Engineer: The target, an RNA polymerase sigma factor, has this sequence: MRARVRAGDREAFAELYDTHARAVYHHALRLTGDWSTAEEVMSETFLAAWRVRERLEPDGGSLTPWLYGIATHKAHNANRGLRRRLAFLDRRPSPPPVADFAEETAGRIDDARKLAAIHGALGQLRRQEREVLALCVWSGLDYRQTAQALGIPVGTVRSRLSRARAKLARRLQPVRPAAEKTEPRPRRGEVKSEAAFAALSLREEPR

The starting minibinder is: DDDAALRRFEELLAFLRRVIRDVKAKIRRRRSRDDDDDDDDEIFFLEEYLMWLEDLYPIVRWLRRSLRQ

Predicted structure:
Amino acid sequence: MRARVRAGDREAFAELYDTHARAVYHHALRLTGDWSTAEEVMSETFLAAWRVRERLEPDGGSLTPWLYGIATHKAHNANRGLRRRLAFLDRRPSPPPVADFAEETAGRIDDARKLAAIHGALGQLRRQEREVLALCVWSGLDYRQTAQALGIPVGTVRSRLSRARAKLARRLQPVRPAAEKTEPRPRRGEVKSEAAFAALSLREEPR
Amino acid sequence: DDDAALRRFEELLAFLRRVIRDVKAKIRRRRSRDDDDDDDDEIFFLEEYLMWLEDLYPIVRWLRRSLRQ
């Protein structure tokens, strides 16, 4: 496969697209938070892959780190145009359903609080931390593959994941009961449900 | 301490499994109904919400795994 792709075999490229397009789209969606932007990033990823195909190493494992590296770069460029909307955590959630899911019980209020806590913790990650999280945890790349995809040392992947883990663990651990009364949920559109507002909070800019 | 944090992450994982199951069940019920208009829009929104929930589960699982090491 690598040699055929590198040589510009159009059938091999069609197979590459058919095999990877959905995964590349989902990766782009996780980084951009917008369906239209994610579709554009996916298309641009394969166009860029075609243009730089001769730089592809003739020997190697999966083509996935190569494609994800291009997609991550394209997603980053697309996000700069959107004022740093950096992750699927910032993506616009779907309009809440007719609320069958969230309105029926008092237990749904507690569900929304737990979702908001997880969302609030994810919102504290920097872009570079989100990128390694998306590649390692969501996309299942190992540290070497992630380093290759991002063009960074393996030690840098490890340190970014360590910082992401520390931030998430600190926020999600039972540390202090309501000590600061800071609301972790978004302020806009809180009329729906807390679960929907937790999803809407994915649009808030990271700090 | 690590025991309290581990218990918290296990609680969150159990919570996410329950919510994901409930959303999947609701999608199945909506698809089995023969009402074309509103169910299609609602199924779309529920599937988007499900995708977001399913992305949260591996994050919390990864945090729990890190404490065991």
């Amino acid at each position: 496969m690598r040699a055929r792709v590198r040589a510009g075999d159009r059938e091999a490229f069609a197979e590459l697209y058919d095999t990877h397009a959905r995964a590349v789209y989902h990766h782009a969606l996780r980084l951009t938070g917008d369906w239209s932007t994610a579709e554009e990033v996916m298309s641009e990823t394969f166009l860029a892959a075609w243009r730089v195909r001769e730089r592809l190493e003739p020997d190697g494992g999966s083509l996935t780190p190569w494609l994800y590296g291009i997609a991550t770069h394209k997603a980053h460029n697309a996000n700069r145009g959107l004022r740093r909307r950096l992750a699927f955590l910032d993506r616009r959630p779907s309009p809440p359903p007719v609320a069958d899911f969230a309105e029926e019980t008092a237990g749904r209020i507690d569900d929304a609080r737990k979702l908001a806590a997880i969302h609030g913790a994810l919102g504290q990650l920097r872009r570079q931390e989100r990128e390694v999280l998306a590649l390692c945890v969501w996309s299942g790349l190992d540290y070497r593959q992630t380093a290759q995809a991002l063009g960074i040392p393996v030690g840098t992947v490890r340190s970014r994941l360590s910082r992401a883990r520390a931030k998430l663990a600190r926020r999600l651990q039972p540390v202090r009961p309501a000590a600061e009364k800071t609301e972790p949920r978004p302020r806009r559109g809180e009329v729906k449900s807390e679960a929907a507002f937790a999803a809407l909070s994915l649009r808030e800019e990271p700090r | 301490d690590d025991d309290a944090a581990l218990r918290r992450f296990e609680e969150l994982l159990a919570f996410l499994r329950r919510v994901i199951r409930d959303v999947k069940a609701k999608i199945r019920r909506r698809r089995s109904r023969d009402d074309d208009d509103d169910d299609d829009d609602e199924i779309f929104f529920l599937e988007e919400y499900l995708m977001w929930l399913e992305d949260l589960y591996p994050i919390v699982r990864w945090l729990r795994r890190s404490l065991r090491q």

Where do they meet?

Analyst: Two binder helices lie across a largely helical site. The target offers hydrophobic side chains, including Trp35, Leu115, Ile118, Val137 and Trp138, among charged ones such as Arg30, Asp111 and Arg165. All structures and binding effects here come from computation, not measurement.

Engineer: The first design changes binder Arg8 to Ala, Leu12 to Ser, Glu48 to Asn and Met51 to Val. Arg8 hydrogen-bonds to the target's Leu172 backbone and Glu48 to Trp35, while Leu12 touches Lys114 and Met51 touches Leu29. What happens?

Analyst: Predicted binding is weaker. Both hydrogen bonds vanish, Ser12 and Val51 make little contact, and the binder shifts. The shorter side chains probably lose their reach.

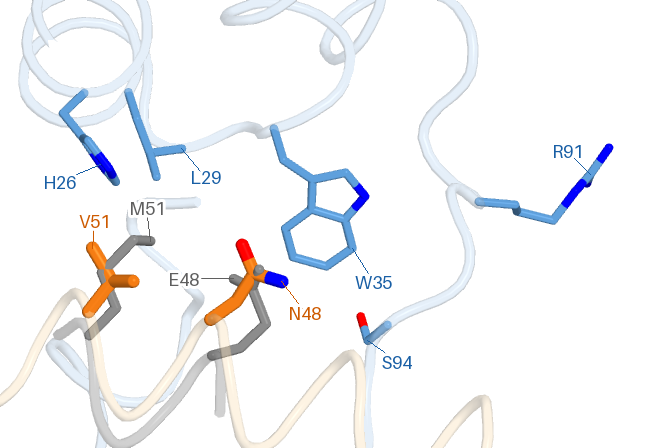
Binder Glu48 to Asn and Met51 to Val (old side chains gray, new orange) near target His26, Leu29 and Trp35 (blue). In every panel, a dashed line is a polar contact in that particular model; the discussion ignores those that don't recur across predictions.

Engineer: What about Met51 to Asp with Asp55 to Glu? Met51 meets the target's Leu29, and Asp55 pairs with Arg30 and touches Trp138.

Analyst: The calculation disfavors it. Glu55 keeps the salt bridge, but Asp51 leaves Leu29. A carboxylate may be a poor substitute for that nonpolar contact, though neither change is isolated.

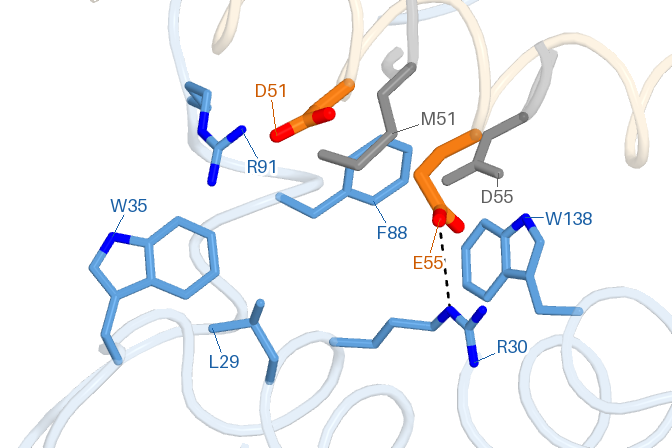
Asp55 to Glu and Met51 to Asp, with target Leu29, Arg30 and Trp138.

Engineer: And Glu48 to His alone? The glutamate rests against the target's Trp35 and hydrogen-bonds to it.

Analyst: Predicted affinity increases, making this the current lead. His48 stays against Trp35 and hydrogen-bonds to Tyr25 instead. A ring with polar nitrogens plausibly suits these aromatic neighbours.

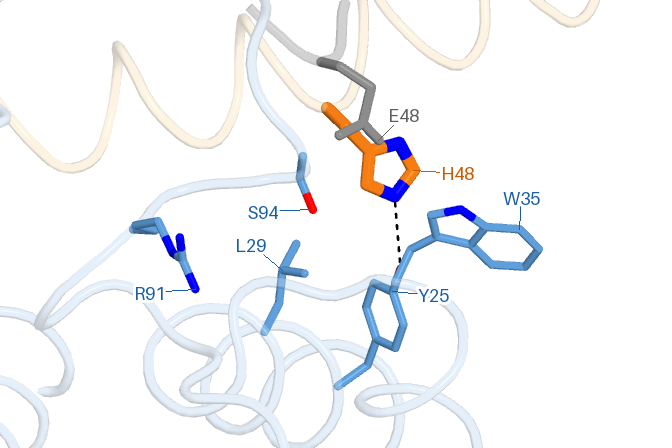
Glu48 to His beside target Tyr25 and Trp35.

Engineer: Next come Leu16 to Asn and Arg18 to Phe. Leu16 contacts the target's Ile118, and Arg18 pairs with Asp111, close to the like-charged Arg108.

Analyst: This is expected to be a weaker binder. The pose moves, Asn16 meets Leu115, and Phe18 only grazes Arg108. Losing the salt bridge and putting an amide on a hydrophobic surface could both cost.

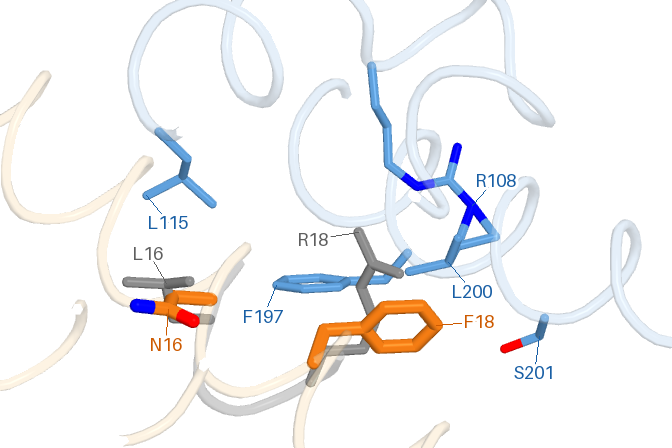
Arg18 to Phe and Leu16 to Asn near target Arg108 and Leu115, with the old binder laid onto the new pose.

Engineer: Take Phe15 to Ala, Asp22 to Asn, Met51 to Ile and Asp55 to Ala. On the target, Phe15 covers Asp111, Lys114 and Leu115, and Met51 now touches His26. Asp22 pairs with Arg108, and Asp55 with Arg30.

Analyst: Predicted binding is about the same, so the His48 design stays. Both salt bridges go, but Ile51 adds Leu29, and binder Leu12 reaches Ile118 and Leu172. Nonpolar gains may offset the polar losses.

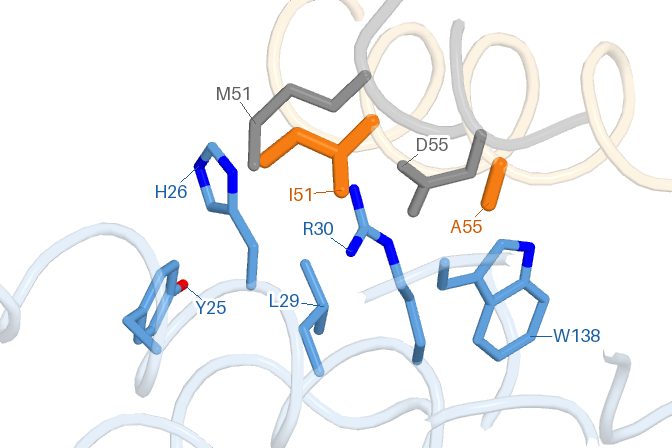
Asp55 to Ala and Met51 to Ile, with target His26, Leu29, Arg30 and Trp138.

Engineer: Suppose Phe15 to Ala comes with Ala5 to Gln instead? Phe15 has those same neighbours, and Ala5 touches the target's Gln173.

Analyst: The pair is superior by the score and becomes the current lead. Gln5 hydrogen-bonds to the Leu172 backbone, Ala15 retains Asp111 and Lys114, and Leu12 again reaches Ile118 and Leu172. Removing the ring may let the first helix settle closer, although the credit cannot be divided.

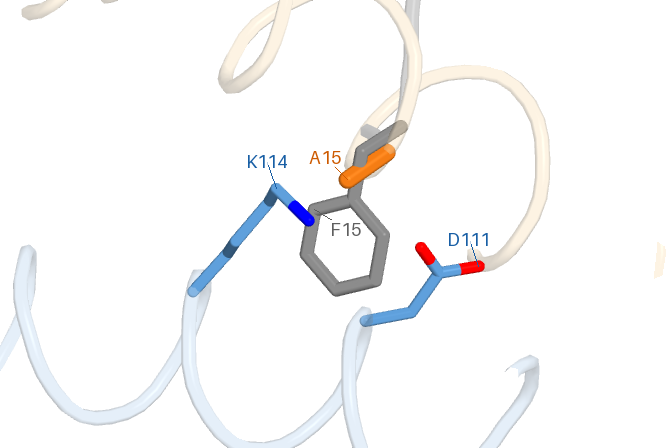
Phe15 to Ala beside target Asp111 and Lys114, with the old binder laid onto the new pose.

Engineer: Now Ile20 to Arg, Glu42 to Arg, Tyr49 to Phe and Pro58 to Gln. Ile20 has no steady partner. Glu42 lies near the target's Glu204, Tyr49 touches Ala198, and Pro58 brushes Val137 and Trp138.

Analyst: Predicted binding is stronger, and all four carry forward in the current lead. Gln58 rests on Trp138, Phe49 skims Val98, Phe101 and Leu115, and neither arginine holds a contact. Relieving charge repulsion or removing a proline from a helix might help, but the contacts single out no cause.

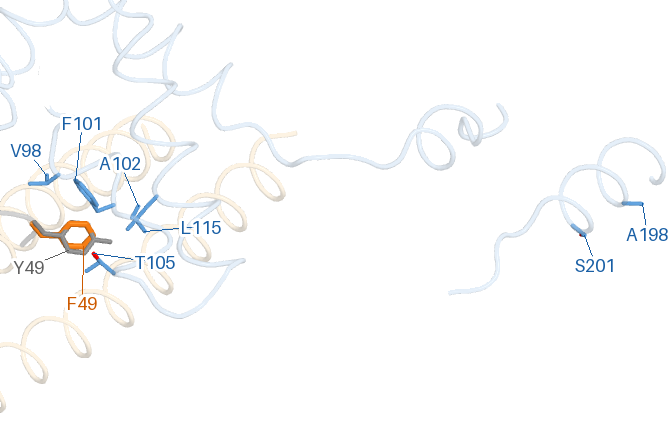
Tyr49 to Phe among target Val98, Phe101 and Leu115.

Engineer: How do Phe45 to Gln and Asp55 to Leu fare? Phe45 lies against the target's Trp35 and Phe101, and Asp55 still pairs with Arg30.

Analyst: Predicted affinity decreases. Leu55 keeps its backbone hydrogen bond to Trp138 but forms no salt bridge. Gln45 leaves Trp35, and binder His48 loses Tyr25 and Trp35. Since an earlier design tolerates Ala55, the disrupted aromatic cluster is the likelier cause.

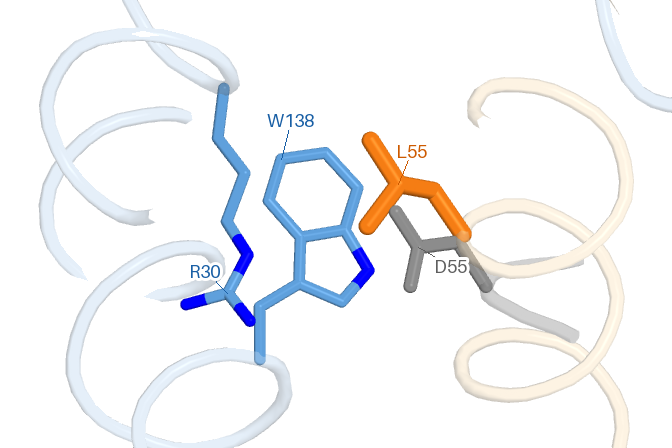
Asp55 to Leu beside target Arg30 and Trp138.

Engineer: Then Ala4 to Ser and Asp22 to Gln? Ala4 touches the target's Pro174, and Asp22 now just grazes Ala106.

Analyst: The calculation shows no real preference, so neither is kept. Gln22 hydrogen-bonds to the Ala106 backbone while Ser4 loosens from Pro174. Both positions seem peripheral.

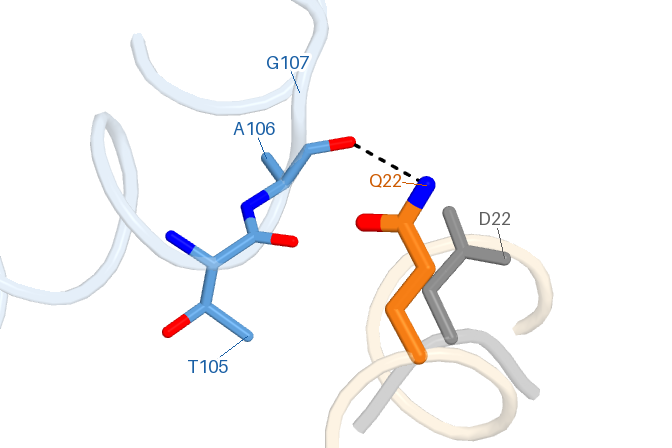
Asp22 to Gln near target Thr105, Ala106 and Gly107.

Engineer: What of Ile59 to Ala alone? The isoleucine nestles among the target's Leu122, Leu133, Val137 and Trp138.

Analyst: Predicted affinity is essentially unchanged, and the lead keeps Ile59. Alanine only brushes that patch, so the contacts do not explain the tolerance.

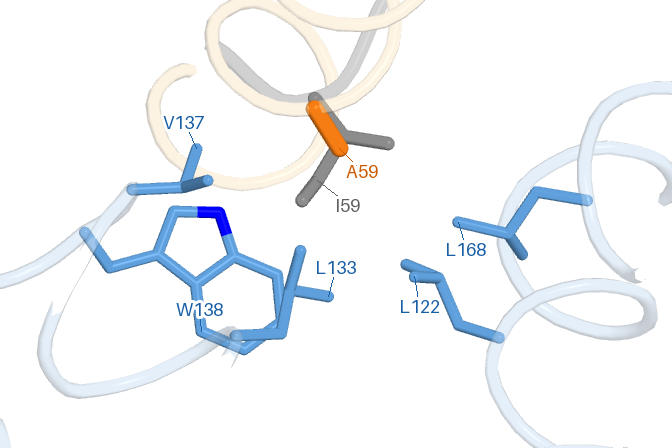
Ile59 to Ala, with target Leu122, Leu133, Val137 and Trp138.

Engineer: Consider Glu11 to Asp, Val19 to Phe, Phe45 to Tyr and Leu56 to Ile. On the target, Glu11 grazes Lys114, Val19 touches Ala106 and Leu115, Phe45 spans Trp35 and Phe101, and Leu56 meets Ile118.

Analyst: That design is inferior by the score. Asp11 and Ile56 keep their partners. Phe19 reaches Phe101, Tyr45 loses it, and binder Trp52 drops its hydrogen bond to His119. The added bulk at 19 may displace its neighbours.

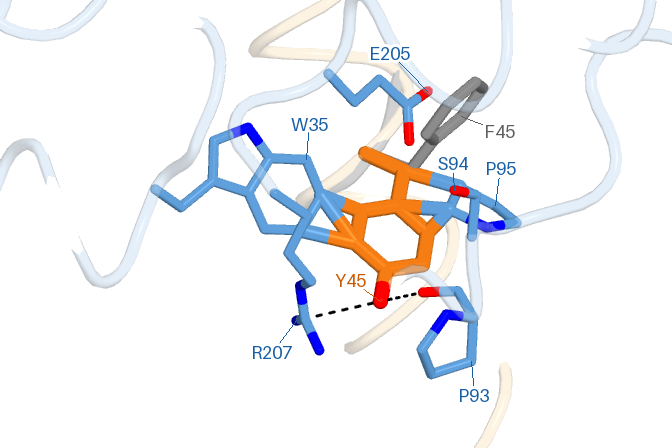
Phe45 to Tyr beside target Trp35, with the old binder laid onto the new pose.

Engineer: Another has Arg8 to Tyr, Met51 to Leu, Gln58 to Glu and Ile59 to Ala. Arg8 touches the target's Pro174 near the like-charged Lys114. Met51 meets His26, Gln58 meets Trp138, and Ile59 fills its hydrophobic patch.

Analyst: It comes out about level in predicted binding, leaving the lead in place. Tyr8 spreads over Leu172, Gln173 and Pro174, Leu51 keeps His26, and Glu58 and Ala59 make only light contact. Small gains and losses may cancel.

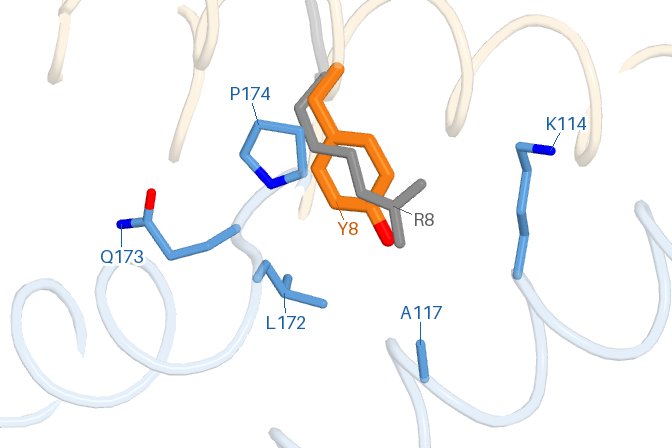
Arg8 to Tyr, with target Lys114, Leu172, Gln173 and Pro174.

Engineer: And Lys26 to Ser, Phe44 to Val, Val60 to Phe and Trp62 to Gln? Lys26 skims the target's Glu104, Phe44 touches Trp35, and Val60 touches Ile118. Trp62 covers Leu133, Val137, Leu161 and Arg165.

Analyst: Predicted binding is far weaker. Ser26 hydrogen-bonds to Glu104 and Gln62 to Arg165, but Val44 nearly loses Trp35, and Phe60 extends to Leu172. The binder shifts, pulling its Leu16 and Leu53 off Leu115. Crowding at 60 or lost aromatic contact could contribute.

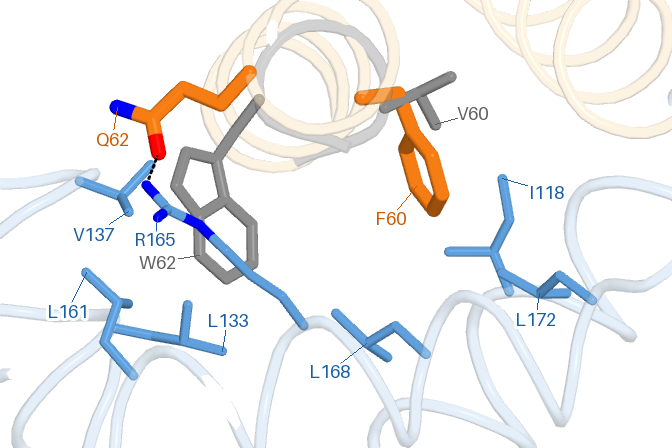
Trp62 to Gln and Val60 to Phe, with target Ile118, Val137, Arg165 and Leu172.

Engineer: What follows from Arg8 to Glu, Arg18 to Gly, Gln58 to Tyr and Leu63 to Met? On the target, Arg8 touches Pro174, Arg18 pairs with Asp111, Gln58 meets Trp138, and Leu63 contacts Arg165 and Leu168.

Analyst: The calculation strongly disfavors it. Glu8 keeps Pro174, Tyr58 only grazes Trp138, and Met63 moves toward Ala169 and Leu172. Gly18 hydrogen-bonds to Arg108 through its backbone but gives up the salt bridge, and glycine may destabilize the helix. No single change can be blamed.

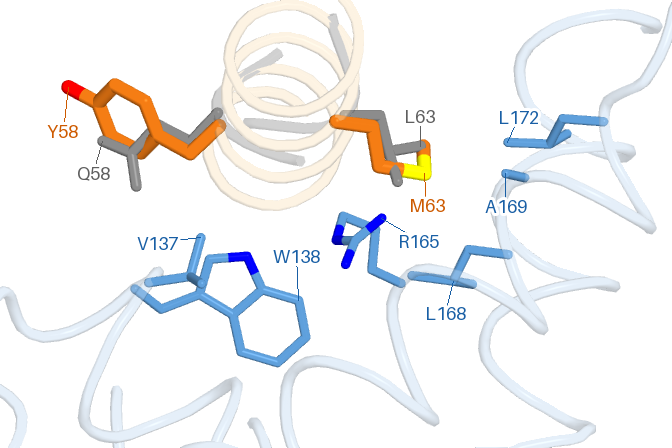
Leu63 to Met and Gln58 to Tyr, with target Trp138, Arg165, Leu168 and Leu172.

Engineer: How about Trp62 to Asp alone? The ring lies across the target's Leu133, Val137, Leu161 and Arg165.

Analyst: Predicted affinity holds about steady, and the lead retains Trp62. Asp62 keeps Val137 and forms a salt bridge with Arg165, which may repay the lost packing. So losing tryptophan probably does not by itself explain the Gln62 design's decline.

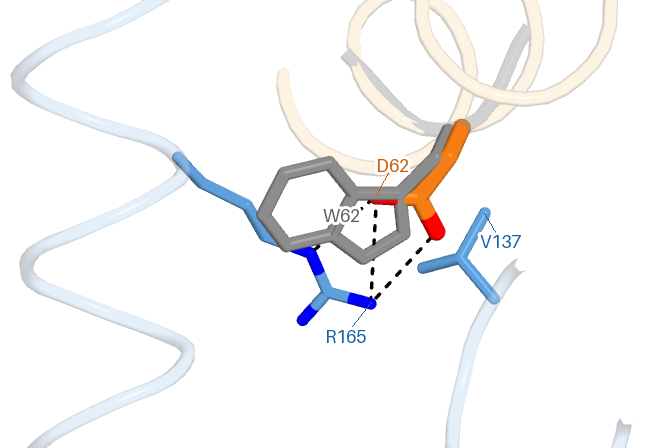
Trp62 to Asp beside target Val137 and Arg165, with the old binder laid onto the new pose.

Engineer: Which design is best overall?

Analyst: The one carrying Gln5, Ala15, Arg20, Arg42, His48, Phe49 and Gln58. It is expected to be a far stronger binder than the start, with a confidently predicted interface: DDDAQLRRFEELLAALRRVRRDVKAKIRRRRSRDDDDDDDDRIFFLEHFLMWLEDLYQIVRWLRRSLRQ

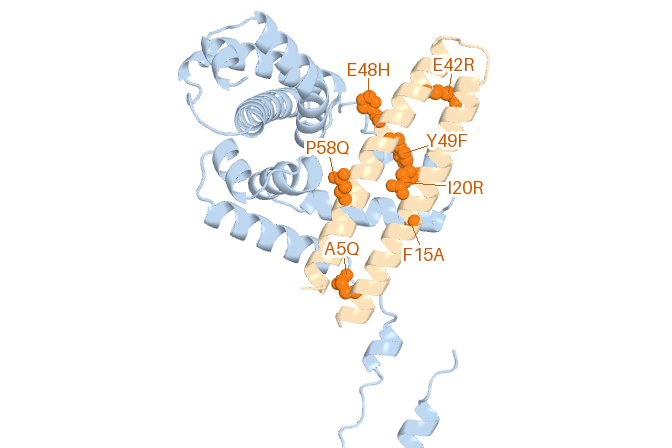
The whole final complex, target pale blue and binder pale orange, with side chains that differ from the start as orange spheres.

Engineer: What does this target want from a binder?

Analyst: The predictions favor aromatic rings around the target's Trp35, from binder Phe44, Phe45 and His48. Histidine, which also hydrogen-bonds to Tyr25, is the one gain traced to a single change. Over the target's Leu115 and Ile118, they favor a nonpolar face made of binder Leu12, Leu16, Val19, Trp52, Leu53, Leu56 and Val60, with a small residue at 15. At the edges, the favored design has Gln5 reaching the Leu172 backbone and Arg18 pairing with Asp111.

There is latitude too: binder position 59 accepts alanine, 62 accepts aspartate opposite Arg165, and Asp55's salt bridge appears dispensable. Judging from combined changes only, the predictions suggest avoiding polar residues at 12, 16 and 45, a small or acidic one at 51, bulky rings at 19 and 60, and the loss of Arg18.